# Shaping a nanobody around a target histidine

A histidine sits on a strand of the mobile element protein from Methanosarcina siciliae, at a site lined with isoleucines, aromatic rings and charged side chains. A 122-residue nanobody was varied against this site, each variant being made from, and compared with, the baseline: the best design so far. All structures and binding effects were computed rather than measured, and may be mistaken.

Target: MVDGDRKNDLGYIFTSIDCTGRHVALKRGTFAEKILKKYRELTAELIKEGIEFAHIVARDPEDSRRRSYYRIIINPVEGRTDFTNIKVVVEETKDEYDEIVTAHLVRHLKTEKSEGGILYDAGFAGKS

Starting nanobody: QVQLQESGGGSVQAGGSLKLSCAASGRTFGIAEMGWFRQAPGQDREFVATILRNGRAQYADSVKGRFTISRDNAKNTGYLQMNSLKPEDTAVYYCAALRLLSSRGLRYEPYWGQGTQVTVSS

Co-folded model of the target and the binder:
């Protein structure tokens, strides 16, 4: 049984509290139709870890409702043993849960530059 | 550069306890995450536990309830308390750390210790 059982009526794969204390959910349709179609090696657990144990969270410089979570992981692509980064994009909603809108692998932890700012930095983070 | 030195390994009987330490030295500013991995002979290196600077921790299913990870940020030292040890826990335990180089550049560097042996006999 996945977390957030009472929220399964809304089609969530999971709900969680992210590294900054905000409530976030991944919808079944987003995972199946948007994430897995492009990155078959990504799992719901990797995405959940990406928001719960992010190394950096950065504000989107072009969409104030969005923020990106970056976490260094072992490359999940078959046959790879190097490190890569998961990027998980979350959009703020007026509902109980902000929503994961996409996730993908990125080679470097470069953000879309500093205009959005850094929201969370695990190197210096206390609980926010 | 960061240097990681594990200590606290050794031999114990099944059911016993050990506490591992991982002291970070050198350029230790910005260590965002510390963790432990282990490797038994003939096996791949396996995740054990990790902890963020804010204390949030994650564990492999095989050690949940028996192992506790912690860190002292002022001393740049991580700890792994291992209770109820089983022969299956026998391995070389490696400390790992991820250091943030610059928040504006969003770069991390991974570091590994040289490992410490834990042996659990029946």
């Amino acid at each position: 049984m996945v977390d957030g059982d009472r929220k399964n009526d809304l089609g969530y794969i999971f709900t969680s509290i992210d590294c900054t204390g905000r409530h976030v959910a991944l919808k079944r349709g987003t995972f199946a139709e948007k994430i897995l179609k492009k990155y078959r090696e990504l799992t719901a657990e990797l995405i959940k870890e990406g928001i719960e144990f992010a190394h950096i969270v950065a504000r989107d410089p072009e969409d104030s409702r969005r923020r990106s979570y970056y976490r260094i992981i072992i490359n999940p692509v078959e046959g790879r043993t190097d490190f890569t980064n998961i990027k998980v994009v979350v959009e703020e909603t007026k509902d109980e849960y902000d929503e994961i809108v996409t996730a993908h692998l990125v080679r470097h932890l470069k953000t879309e530059k500093s205009e959005g700012g850094i929201l969370y930095d695990a190197g210096f983070a206390g609980k926010s | 550069q960061v240097q990681l030195q594990e200590s606290g390994g050794g031999s114990v009987q099944a059911g016993g306890s050990l506490k591992l330490s991982c002291a970070a030295s050198g350029r230790t500013f910005g260590i965002a995450e510390m963790g432990w991995f282990r490797q038994a002979p003939g096996q791949d290196r396996e995740f054990v536990a990790t902890i963020l600077r804010n204390g949030r921790a994650q564990y492999a299913d095989s050690v949940k309830g028996r192992f506790t990870i912690s860190r002292d940020n002022a001393k740049n030292t991580g700890y792994l308390q291992m209770n109820s040890l089983k022969p299956e826990d026998t391995a070389v335990y490696y400390c790992a750390a991820l250091r943030l180089l610059s928040s504006r550049g969003l770069r991390y560097e991974p570091y590994w210790g040289q490992g410490t042996q834990v042996t659990v006999s029946s």

Numbering is sequential along each chain, with no antibody scheme applied. Substitutions are always in the nanobody.

## 1. R56L and L100V

Predicted binding after R56L and L100V was worse than the baseline's. In CDR2, Arg56 had formed a salt bridge with target Glu52 and a hydrogen bond to the target's Ile17 backbone; leucine can do neither. Valine shortened the CDR3 side chain that had met target Ile56. The variant could not be placed reliably, and either change may have mattered.

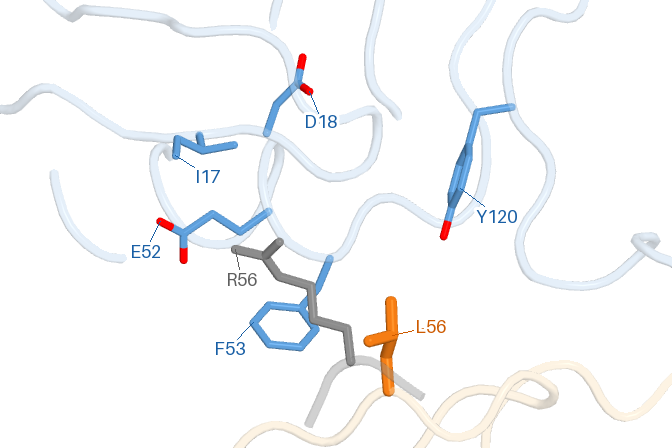
R56L near target Ile17, Glu52 and Phe53, with the old side chain gray, the new one orange and target residues blue. In every panel, a dashed line is a polar contact in that particular model; the text follows the consensus of the predictions, so the two can differ.

## 2. F29I, L52K and Y108F

F29I, L52K and Y108F likely made a far poorer binder. Phe29 in CDR1 had rested on target Phe124, Leu52 in CDR2 on target Phe53, and Tyr108 in CDR3 on target His55, Ile72 and Leu109. No dependable pose emerged, but putting a charge into a hydrophobic contact, as lysine would, is often costly.

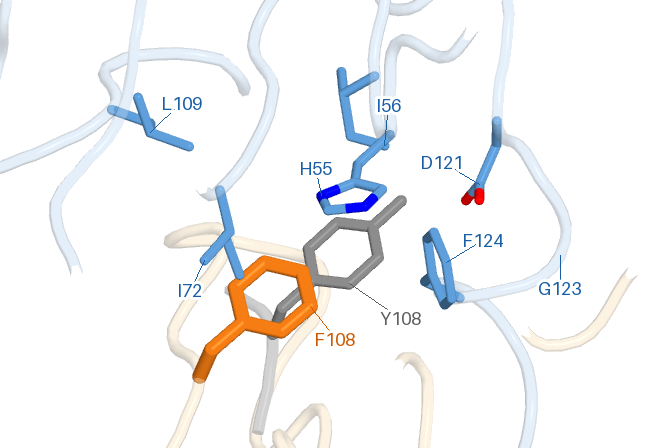
Y108F near target His55, Ile72 and Leu109.

## 3. R53I and S103G

After R53I and S103G, the nanobody was predicted to bind more loosely. Arg53 in CDR2 had lain along target Gly123 and Phe124, while Ser103 in CDR3 had grazed target Ile118 and Asp121. Shorter reach or a floppier loop could be responsible, though the new pose was too uncertain to tell.

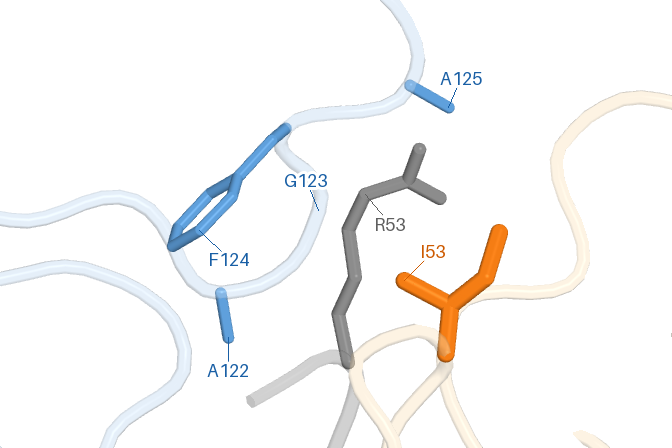
R53I beside target Gly123 and Phe124.

## 4. E33W, L98W and Y108Q

Modelled binding after E33W, L98W and Y108Q was far worse than the baseline's. Glu33 in CDR1 had hydrogen-bonded to target His55 and paired with target Arg71. Leu98 in CDR3 and Tyr108 had both covered target His55 and Ile72. Lost charge pairing and crowding by tryptophans are plausible causes, with no trustworthy pose to confirm them.

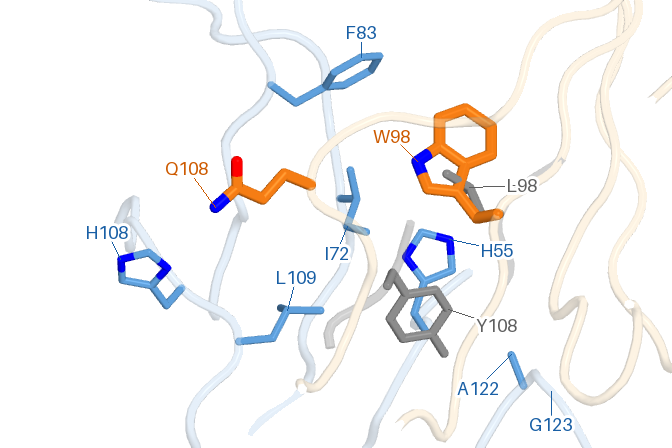
Y108Q and L98W, laid onto the earlier design's pose, near target His55, Ile72 and Leu109.

## 5. A32N, R104S and L106G

A32N, R104S and L106G likely gave a poorer binder. Ala32 in CDR1 had touched target Ala122, and Arg104 in CDR3 had no steady partner. Nearby Leu106 had nestled against target Ile56, Leu109 and Thr111, so removing its side chain is one suspect. The variant's placement was unresolved.

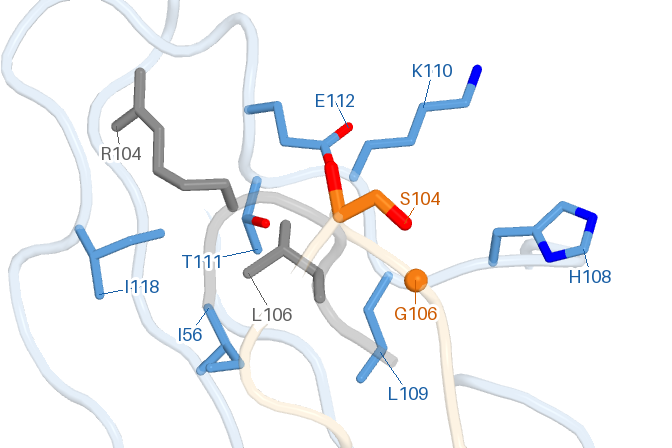
L106G and R104S near target Ile56, Leu109 and Thr111.

## 6. F29S, A32N and R104V

With F29S, A32N and R104V, the nanobody was expected to bind more loosely. Serine removed the ring that had met target Phe124, and asparagine again enlarged the side chain facing target Ala122. The pose was unreliable, and although this variant and the previous one shared A32N, neither isolated it.

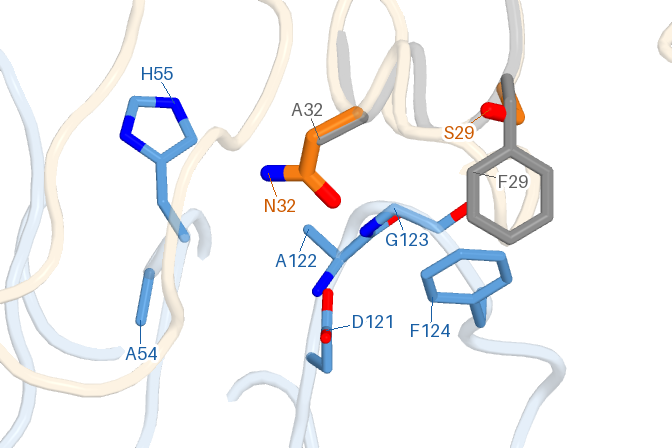
A32N and F29S, laid onto the earlier design's pose, near target Ala122 and Phe124.

## 7. Q58R and A96G

Predicted binding after Q58R and A96G was better than the baseline's. Gln58 in CDR2 had hydrogen-bonded to target Glu49 and leaned on target Phe53. Arginine still leaned there and formed a salt bridge with Glu49, despite approaching the like charge of target Arg71. Arg56 also gained a hydrogen bond to the target's Glu52 backbone. Position 96 had no steady contact either way, so the salt bridge is the likelier explanation, though unproven. Both substitutions entered the baseline.

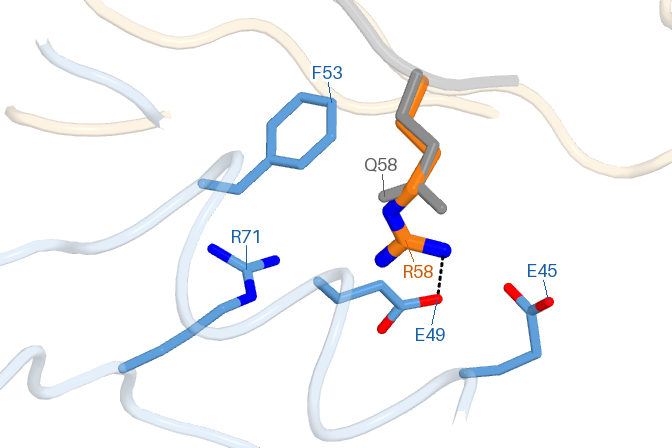
Q58R among target Glu49, Phe53 and Arg71.

## 8. R53T, N54W and S103R

R53T, N54W and S103R likely produced a poorer binder. Threonine shortened the side chain lying along target Gly123 and Phe124, tryptophan replaced the CDR2 asparagine that had hydrogen-bonded to target Tyr120, and arginine added bulk near target Ile118 and Asp121. Without a credible pose, their effects could not be traced.

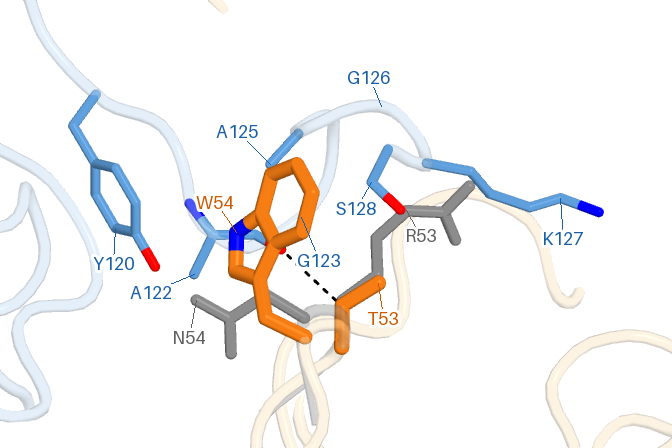
N54W and R53T near target Tyr120 and Gly123.

## 9. P110I

After P110I, the nanobody was predicted to bind much more tightly. This CDR3 position touched target Phe83 both before and after, so the contacts did not explain the gain. Isoleucine may have offered a better hydrophobic surface, or freed the backbone from proline's constraint. This variant became the baseline.

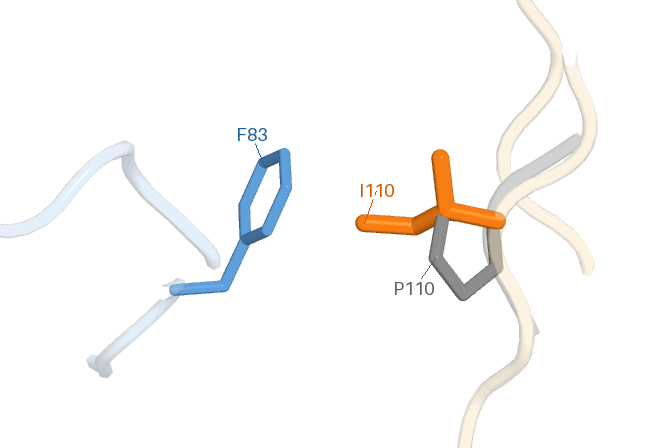
P110I beside target Phe83.

## 10. R104G

Computed binding after R104G was on par with the baseline's. Arg104 had only brushed target Leu109, Lys110 and Thr111; glycine made a backbone hydrogen bond to target Asp121. Contact with target Phe124 passed from Arg53 to Ser103. The arginine side chain apparently contributed little, and the baseline stayed unchanged.

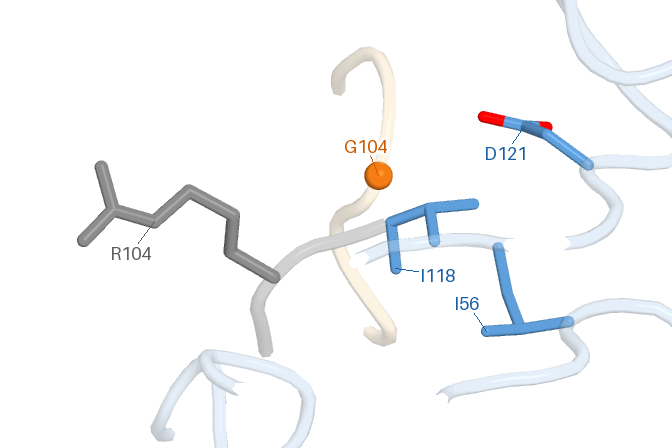
R104G near target Ile56, Ile118 and Asp121, with the old binder laid onto the new pose.

## 11. L100P

L100P likely made a far poorer binder. Leu100 had rested on target His55, whereas proline met target Phe124, as did Leu98 and Leu106. Phe29 and Arg53 lost that ring, and Ala32 lost target Ala122. Such widespread changes suggest that proline distorted CDR3 and disturbed the neighboring loops' fit.

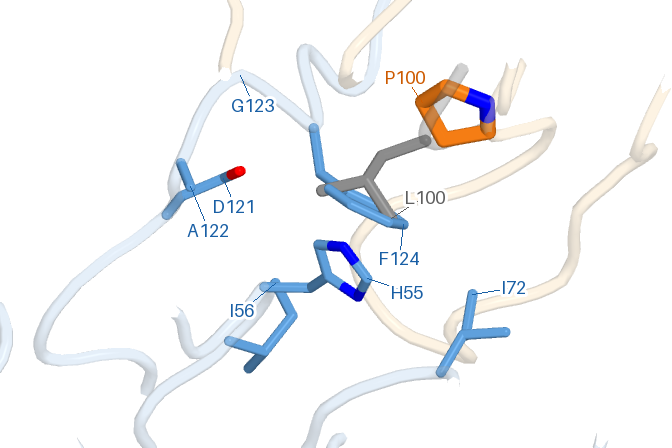
L100P near target His55 and Phe124.

## 12. L100I, S102D and G105R

After L100I, S102D and G105R, all in CDR3, the nanobody was predicted to bind more tightly. Ile100 kept target His55 and added target Ile56. Asp102, like the serine before it, had no steady partner, and position 105 went from skimming target Leu109 to skimming target Ser114.

The pose shifted: Ser103 hydrogen-bonded to target Asp121, Leu98 reached target Ile74, and framework Arg45 met target Pro76. Phe29 left target Phe124, and Ile110 left target Phe83. The new seating may explain the gain, but no single substitution could be credited. All three were carried forward.

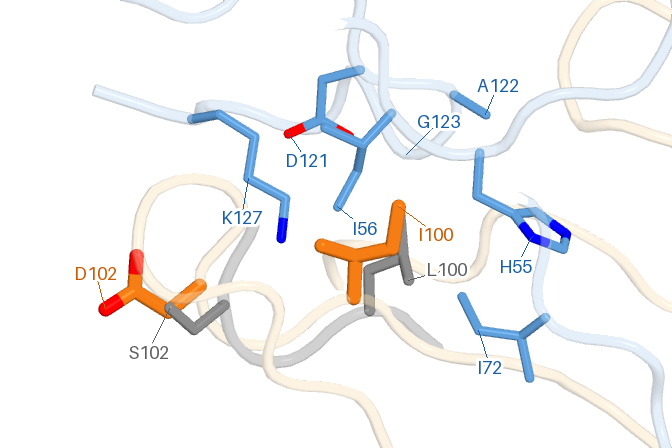
L100I and S102D near target His55, Ile56 and Asp121.

## 13. S103T and I110T

Predicted binding after S103T and I110T was far worse than the baseline's. Thr103 stayed against target Ile56 and Ile118 but lacked serine's hydrogen bonds to target Asp121 and the backbone link to target Ser114. Ile110 had by now settled on target Ile74; the smaller, more polar threonine made no steady contact. Leu98 and framework Trp112 also lost Ile74, and Arg45 lost target Pro76, suggesting that this hydrophobic patch had loosened.

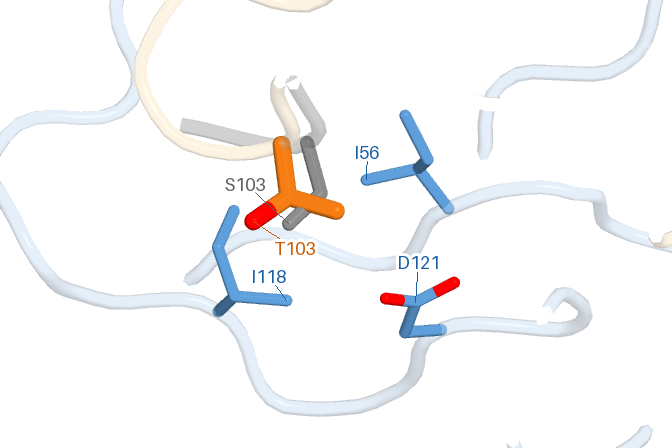
S103T among target Ile56, Ile118 and Asp121.

## 14. R58G

R58G likely yielded a poorer binder. Glycine lost the salt bridge to target Glu49 and hardly reached target Phe53. Farther away, Leu98 and Ile110 slipped off target Ile74, with Ile110 returning to target Phe83. This lone substitution supported the idea that arginine's reach and charge outweighed any repulsion from target Arg71.

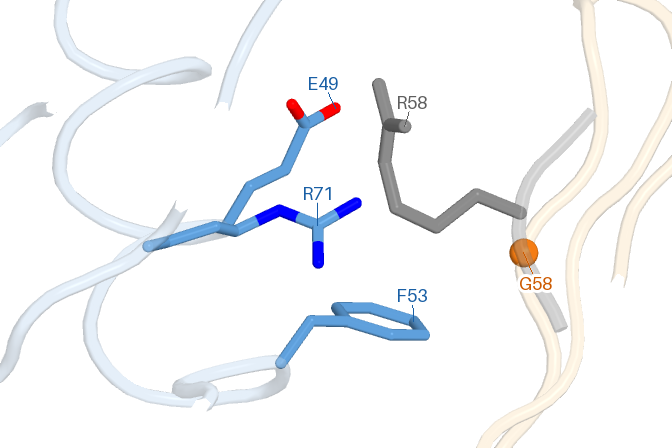
R58G near target Glu49, Phe53 and Arg71.

## 15. S103R and L106W

With S103R and L106W, the nanobody was expected to bind more loosely. Arg103 formed a salt bridge with target Asp121 but gave up target Ile56 and the backbone bond to target Ser114. Trp106 kept leucine's contacts with target Ile56, Tyr70 and Leu109, but not Glu112. Leu98 and Arg45 lost target Ile74 and Pro76, respectively. The added bulk perhaps cost more than the charge pair returned.

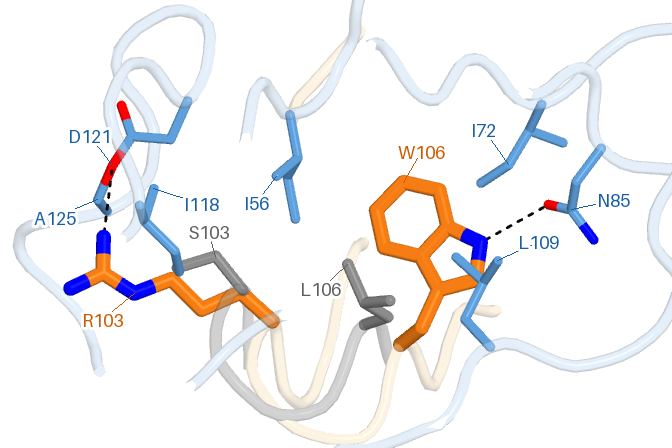
L106W and S103R near target Ile56, Leu109, Ile118 and Asp121.

## 16. F29T, A32S and N54Y

Modelled binding after F29T, A32S and N54Y was far worse than the baseline's. Position 29 had no steady contact before or after, Ser32 still touched target Ala122, and Tyr54, like asparagine, only grazed target Tyr120, now brushing Ala122 too. These small differences did not explain the drop. The effect may have been indirect, since Arg53 lost its contact and hydrogen bond with target Gly123, and Ile110 left target Ile74.

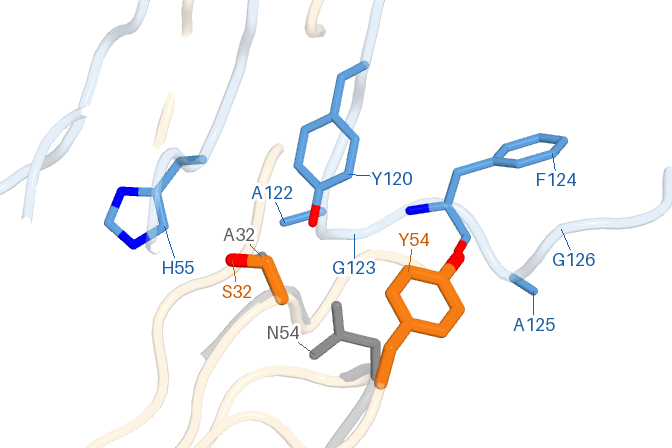
A32S and N54Y near target Tyr120, Ala122 and Gly123.

## What this target wants from a binder

The best design was variant 12, carrying Q58R, A96G, L100I, S102D, G105R and P110I. It had a confidently modelled interface and was predicted to bind far better than the starting nanobody.

Final nanobody: QVQLQESGGGSVQAGGSLKLSCAASGRTFGIAEMGWFRQAPGQDREFVATILRNGRARYADSVKGRFTISRDNAKNTGYLQMNSLKPEDTAVYYCGALRILDSRRLRYEIYWGQGTQVTVSS

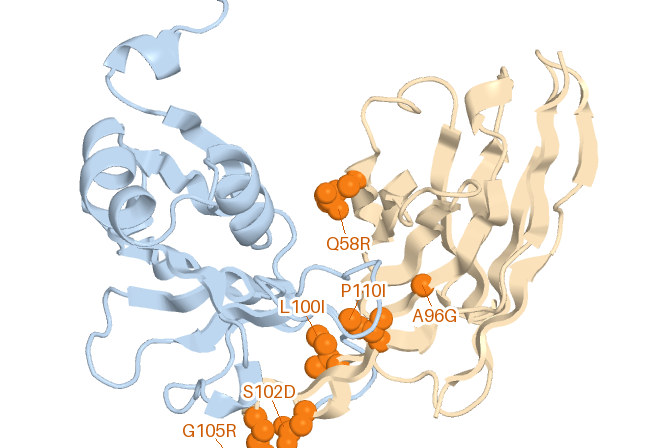
The final complex, with the target pale blue, the binder pale orange and side chains that differ from the start as orange spheres.

The predictions favor hydrophobic cover over the target's His55, Ile56, Ile72, Ile74 and Leu109, supplied by the nanobody's Leu98, Ile100, Leu106, Tyr108 and Ile110. Framework Phe37, Arg45 and Trp112 extended that cover around target Ile74 and Pro76.

They also favor matched charges: Glu33 for target Arg71 and His55, and Arg56 and Arg58 for target Glu52 and Glu49, with Leu52 joining them on target Phe53. Small Ser103 suited target Asp121, Ala32 fitted against target Ala122, and long Arg53 followed target Gly123 and Phe124.

Single substitutions gave the clearest predicted preferences: isoleucine over proline at 110, no proline at 100, no glycine at 58, and some freedom at 104. More tentatively, because these changes came in groups, the predictions argue against extra bulk at 32, 54, 98, 103 and 106, polar replacements in the hydrophobic patch, and removing the paired charges.